Designing a minibinder against the chi subunit of DNA polymerase III

Our target was the chi subunit of DNA polymerase III from Gammaproteobacteria, part of the machinery that copies the bacterial chromosome. The site combined aromatic side chains, accessible backbone and several acidic residues.

The target sequence: MRIEFYVLSSANPADRLRAACQLAAKGWRHGLPVLLRCTDAAQREALDQLLWTFRAESFIPHSLIEDDANAPVVLALDEEPDVQQGLLINLASNISPHVERFSRVIEIVNQEPDLLAACRENFRTYRQRGYDPKRVEL

The starting binder, 72 residues long: SKKEVEEILEEMKEKQRKTIEEYRKINREGEKNKIDKEEVRKKRRSLKRELWKYIEEKEKKIEKILKKELKQ

The predicted pose of the binder on its target:
Amino acid sequence: MRIEFYVLSSANPADRLRAACQLAAKGWRHGLPVLLRCTDAAQREALDQLLWTFRAESFIPHSLIEDDANAPVVLALDEEPDVQQGLLINLASNISPHVERFSRVIEIVNQEPDLLAACRENFRTYRQRGYDPKRVEL
Amino acid sequence: SKKEVEEILEEMKEKQRKTIEEYRKINREGEKNKIDKEEVRKKRRSLKRELWKYIEEKEKKIEKILKKELKQ
């Protein structure tokens, strides 16, 4: 399993959602099933709306997990995924309870202090579990 | 030709725009209890899968036009 922490230079929540959309699109174009794990229902709704419109000429086939758990890009909270060996993009502050289902994990982090603190804890926890997480600056 | 591809791209863009409007309408009808949660889910799923099929068909048509132009 490959684990990457993508670190944004701003604390703006909108930039973090746009980065999630860009990474989901990239995963989908490479043929990976993608799960977007959201912090709460409001963030999931905002992300659903953004995926419709974030690129003027592109359509990203996406769905809420309860509508279509097998869509190419699925938006969830902590529901058990149907997808195996895909890409998890994590917007929540803790490690997904389903992280072992995925072959790739991306943790999206920004400069908000509480999220940075959670990132440091998650990075340490991944290492304690025997993974080798990498940091990627955006 | 270049004109044919541009026309197809505009059709795709307009279809996406109309689909987004219908998606938002379905959500509002669910929020107002005009349709129940299960019907909302079915309508959202069907709408998205139809759009996906439409886009795939148009992309194939564009690919055929571009391949024909390369052979000219």

Every structure and binding effect described here was computed, and none was measured.

The binder began with two helices against the site. From the first, T19, I20 and Y23 gathered around the target's W52, joined by K48 and L51 from the second. Arginines on the second helix faced the target's acidic loop, E66 to D68. Each variant was built on the current lead and compared with it, beginning with this design.

The first variant combined R41K and R49K on the second helix. R41 had rested against target E66 and D67, and R49 had formed a salt bridge with target D68. With both lysines present, predicted binding was greatly diminished. No reliable pose emerged, suggesting that charge alone could not replace arginine's broad guanidinium group at one or both positions.

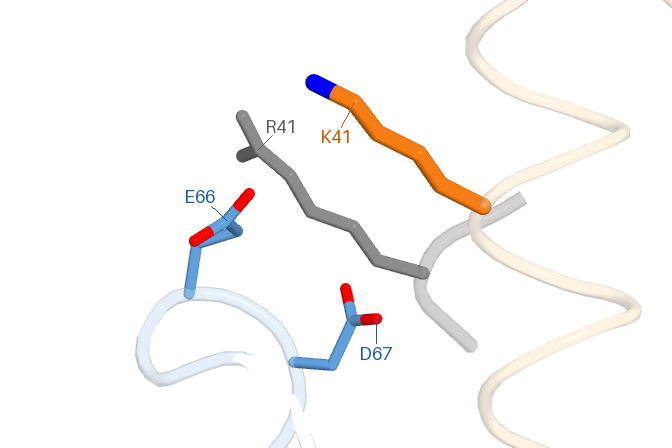
R41K beside target E66 and D67, with the old side chain gray, the new one orange and target residues blue. Only one of the repeated predictions is pictured each time, with dashes for its possible hydrogen bonds; a bond that most other predictions lack is treated as absent in the text.

Next came L51F and W52Y. L51 had touched target W52 and F59, while the binder's own W52 lay against target P61. The pair seemed to help predicted binding and became the current lead. F51 kept the leucine's partners, and Y52 contacted target I60 and P61, hydrogen bonding to the I60 backbone. Binder M12 and I55 also reached target F59, although R49 lost its salt bridge. The new bond and fuller packing probably helped, but neither substitution could be credited alone.

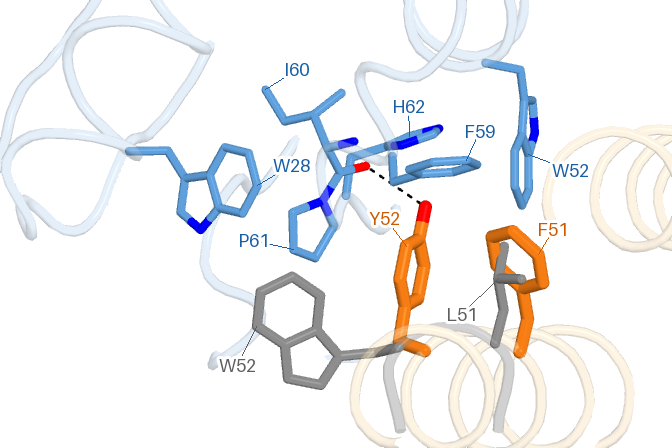
L51F and W52Y among target W52, F59, I60 and P61.

Q16N shortened a first-helix glutamine that had hydrogen bonded to the backbone of target W52 and leaned on target F59. Owing to this substitution, the modelled complex weakened sharply. It had no dependable pose, perhaps because an amide held one carbon closer to the helix could no longer span the gap.

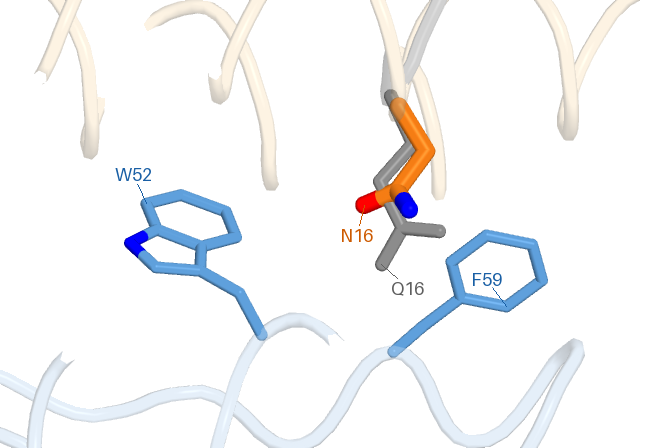
Q16N laid onto the earlier design's pose, near target W52 and F59.

E59K reversed a charge on the second helix, where the glutamate had made no lasting target contact. In its presence, predicted binding was enhanced, and the variant became the current lead. The lysine only grazed target W28, so contacts explained little. A more positive binder may simply have suited this acidic site.

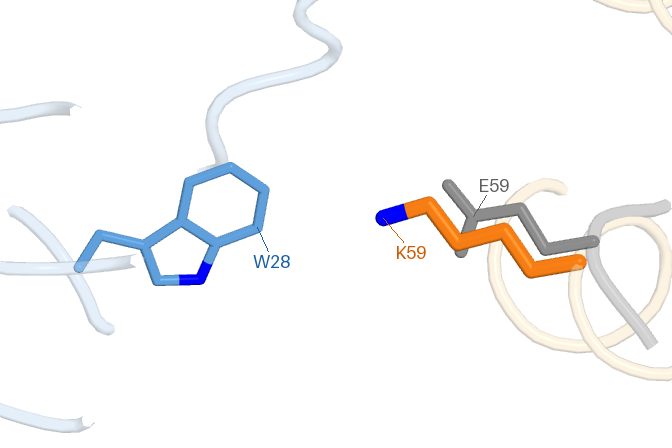
E59K near target W28.

Q16M and R45F changed one residue on each helix. In the current lead, Q16 lay against target F59 and R45 hydrogen bonded to the backbone of target D67. Together they seemed to hurt computed binding. M16 still touched F59 and F45 met target D68, but the hydrogen bond disappeared, as did binder K48's packing against target H62. A hydrophobic ring was plausibly a poor partner for an acidic loop, though the methionine may have contributed.

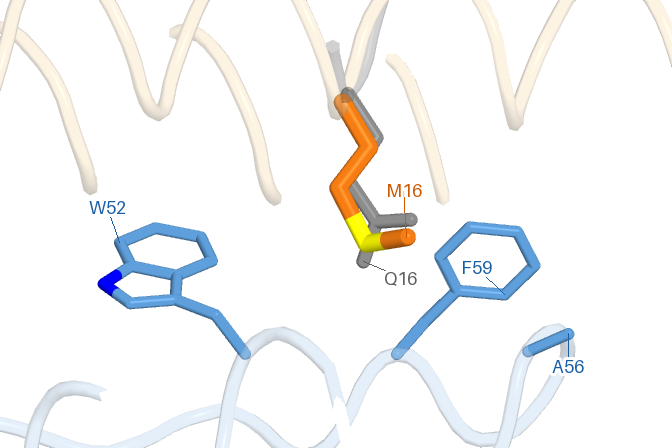
Q16M with target W52, A56 and F59.

T19W enlarged a first-helix residue that had nestled against target W52. As a result, the predicted complex became much weaker. No convincing placement was found, and the likely reason was that a second tryptophan had no room there.

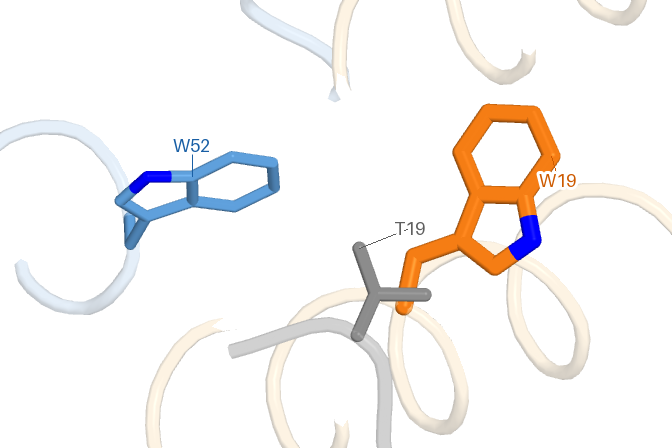
T19W beside target W52.

K13I and I20L both fell on the first helix. K13 had formed a salt bridge with target E57, and I20 had touched target W52. With these substitutions, modelled binding appeared enhanced, and both entered the current lead. I13 settled against target A56 and F59, while L20 stayed on the tryptophan. Binder Q16 gained contact with target W52 and a hydrogen bond to the target's A56 backbone, and binder R41 bonded to the backbone of target E66. Hydrophobic packing and backbone bonds apparently outweighed the lost salt bridge.

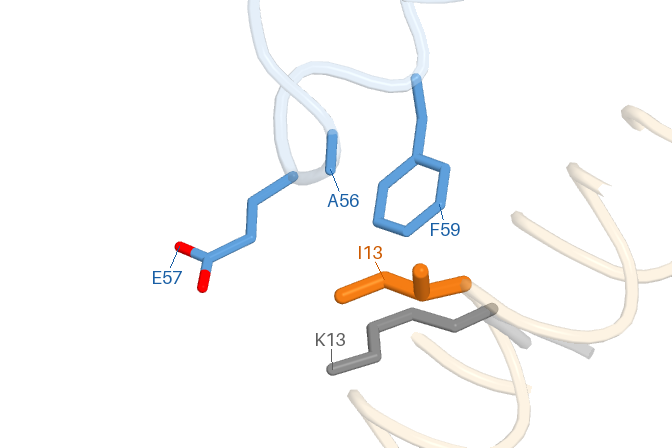
K13I with target A56, E57 and F59.

The following variant paired the reversal L20I with K48R. Both old residues had touched target W52, and K48 had also formed a salt bridge with target D48 and held target H62 through packing and a backbone hydrogen bond. The pair seemed to hurt predicted binding badly. Yet both positions kept their partners, R48 added target S63, and binder F51 regained a contact with target F59. The visible loss was binder Q16's hold on target W52 and A56. The binder may have shifted, but the contacts did not fully explain so large a drop.

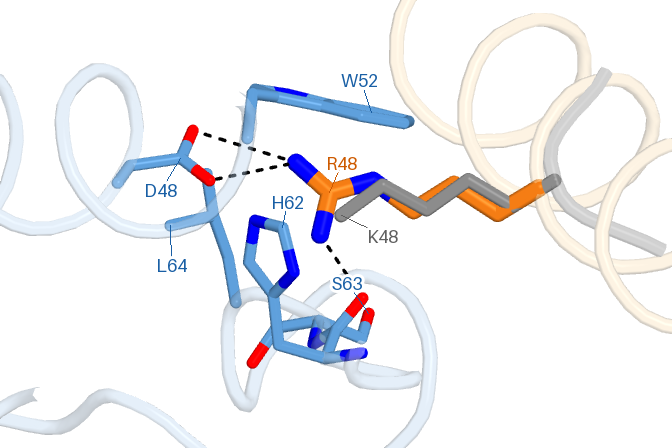
K48R among target D48, W52, H62 and S63.

R45G removed a second-helix side chain that had only brushed target D67. Owing to this change, the modelled complex weakened. Glycine made no stable contact, and binder R41 lost its bond to the backbone of target E66. Less positive charge near the acidic loop, or a more flexible helix, could have been responsible.

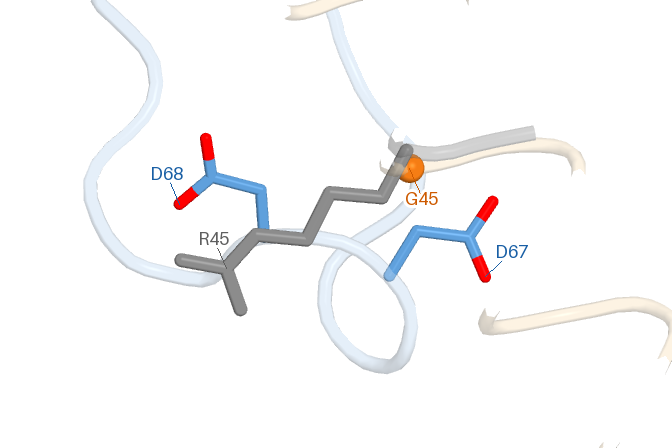
R45G near target D67 and D68.

R24Q and K48L removed two positive charges. R24, on the first helix, had hydrogen bonded to target Q49, and K48 had engaged target D48, W52 and H62. In their presence, predicted binding was diminished. Q24 fell out of steady contact, L48 merely rested on target W52 and S63, and binder Y52 let go of target I60. Gains elsewhere, including a salt bridge from binder R49 to target D68, apparently could not repay the lost polar bonds.

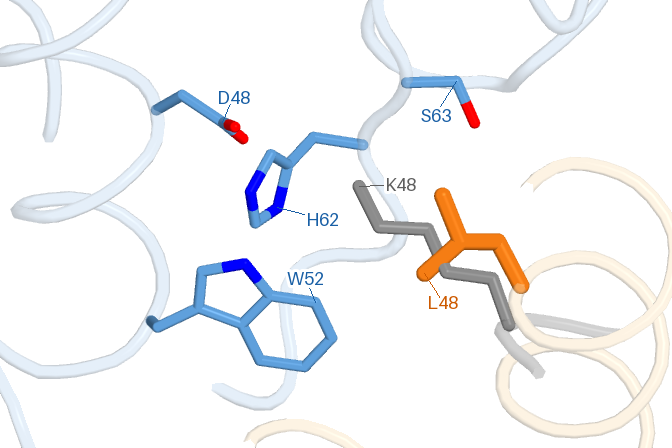
K48L among target D48, W52, H62 and S63.

Then came E31R with Y52V. E31, on the first helix, had sat near the like-charged target E45, while Y52 had held target I60 and P61. This combination seemed very harmful to computed binding and gave no trustworthy pose. Valine lacked tyrosine's reach and hydroxyl, making it the likelier cause, and any benefit from relieving the repulsion remained unknown.

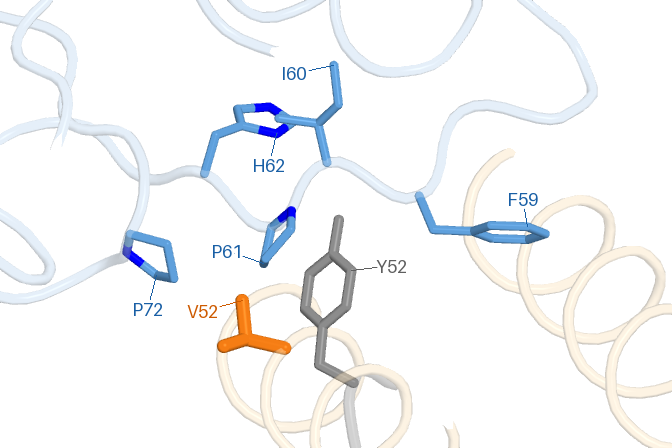
Y52V with target F59, I60, P61 and H62.

M12W and Y23N altered the first helix. M12 had touched target F59, and Y23 had lain against target W52 and D48, hydrogen bonding to the latter. Owing to the pair, the predicted complex weakened greatly, and its arrangement became uncertain. Crowding at position 12 or loss of the ring at position 23 could each have accounted for that.

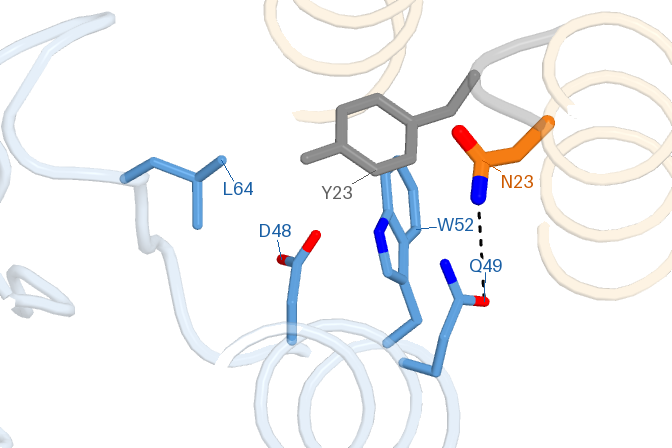
Y23N with target D48, Q49, W52 and L64.

Y52R and I55Y altered the second helix, where Y52 had bonded to the backbone of target I60 and I55 had touched target F59. With both in place, predicted binding fell steeply. The binder could not be placed reliably. Arginine may have been a poor replacement for a ring against target P61, or the new tyrosine too bulky beside F59.

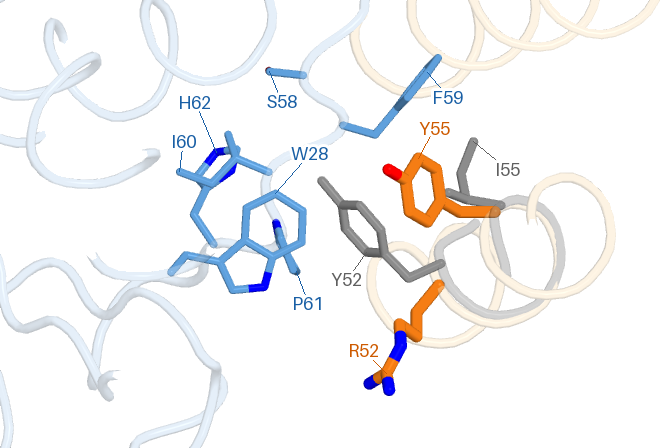
Y52R and I55Y laid onto the earlier design's pose, near target W28, F59, I60 and P61.

L20F and Y23I moved an aromatic ring one turn along the first helix. Both old residues had touched target W52, and Y23 had also bonded to target D48. The exchange seemed to hurt modelled binding. F20 spread across target Q49, W52 and T53, but I23 kept only the tryptophan, and binder R24, R41 and R44 each lost interactions. Broader packing probably did not make up for the missing hydrogen bonds.

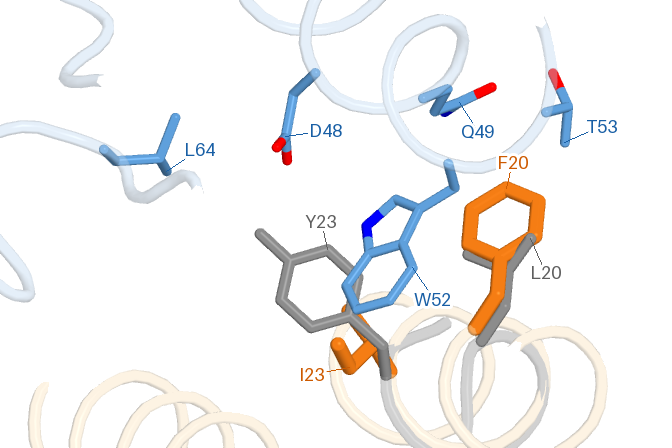
L20F and Y23I among target D48, Q49, W52 and T53.

R24Y and R41Q replaced two arginines, which had hydrogen bonded to target Q49 and the target's E66 backbone, respectively. Because of these substitutions, the computed complex weakened markedly. Y24 and Q41 still touched those partners but bonded to neither, and Q41 did not reach target D67. Binder Q16 also switched its backbone bond from target A56 to W52. Losing both hydrogen bonds and positive charge was the probable cost.

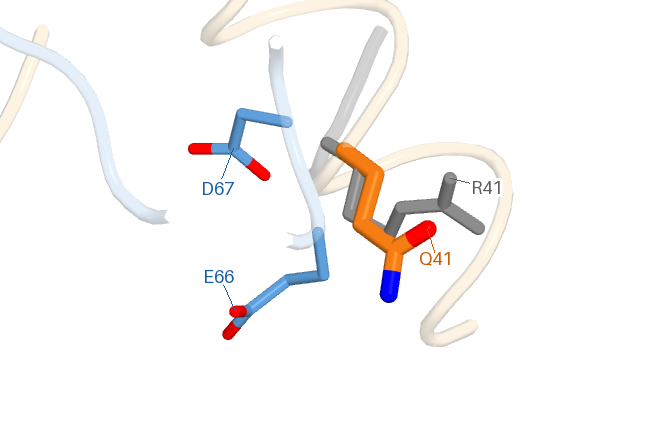
R41Q beside target E66 and D67.

Y52Q and K59M changed the binder tyrosine that had held target I60 and P61 and the lysine that had skimmed target W28. In their presence, predicted binding appeared diminished. Q52 touched target P61 and P72 without the backbone bond, M59 reached target F59, and binder R41 lost its bond to target E66. The added packing was presumably worth less than the ring, bonds and charge given up.

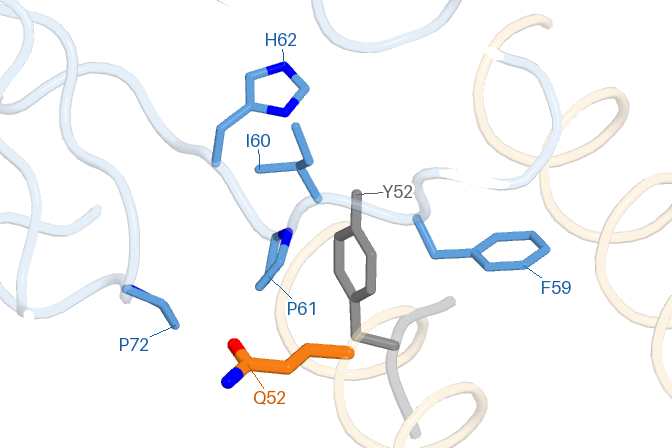
Y52Q with target I60, P61 and P72.

The best design overall therefore carried K13I, I20L, L51F, W52Y and E59K. It was predicted to bind far better than the start, with a confidently modelled interface.

Its sequence: SKKEVEEILEEMIEKQRKTLEEYRKINREGEKNKIDKEEVRKKRRSLKREFYKYIEEKKKKIEKILKKELKQ

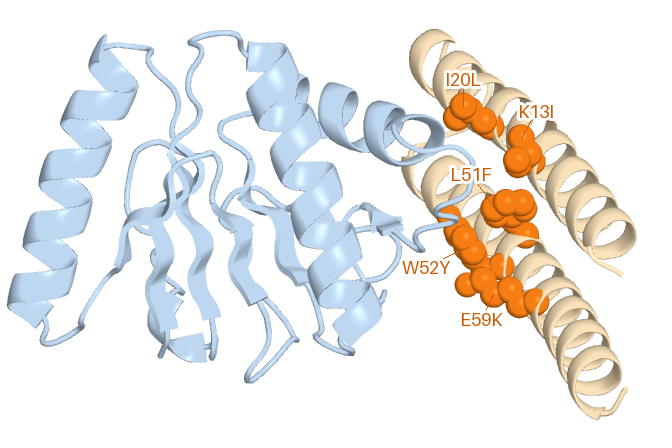
The whole final complex, with the target pale blue, the binder pale orange and side chains that differ from the start as orange spheres.

So what did this target want? The predictions favored a fitted, largely hydrophobic surface around its two aromatic residues, with binder T19, L20, Y23 and F51 against target W52, and binder M12, I13 and I55 against target F59. Around these they favored polar groups of particular reach: glutamine at binder position 16 and tyrosine at 52 to bond with target backbone, and tyrosine at 23 and lysine at 48 to engage target D48. Toward the edges they favored positive charge, with binder R24 on target Q49, binder R41, R44 and R45 facing the acidic loop, and lysine at 59.

The clearest things to avoid, each tested alone, were asparagine at binder position 16, tryptophan at 19 and glycine at 45. Less directly, the paired substitutions argued against giving up either tyrosine, trading hydrogen bonds for extra packing, or treating lysine and arginine as interchangeable.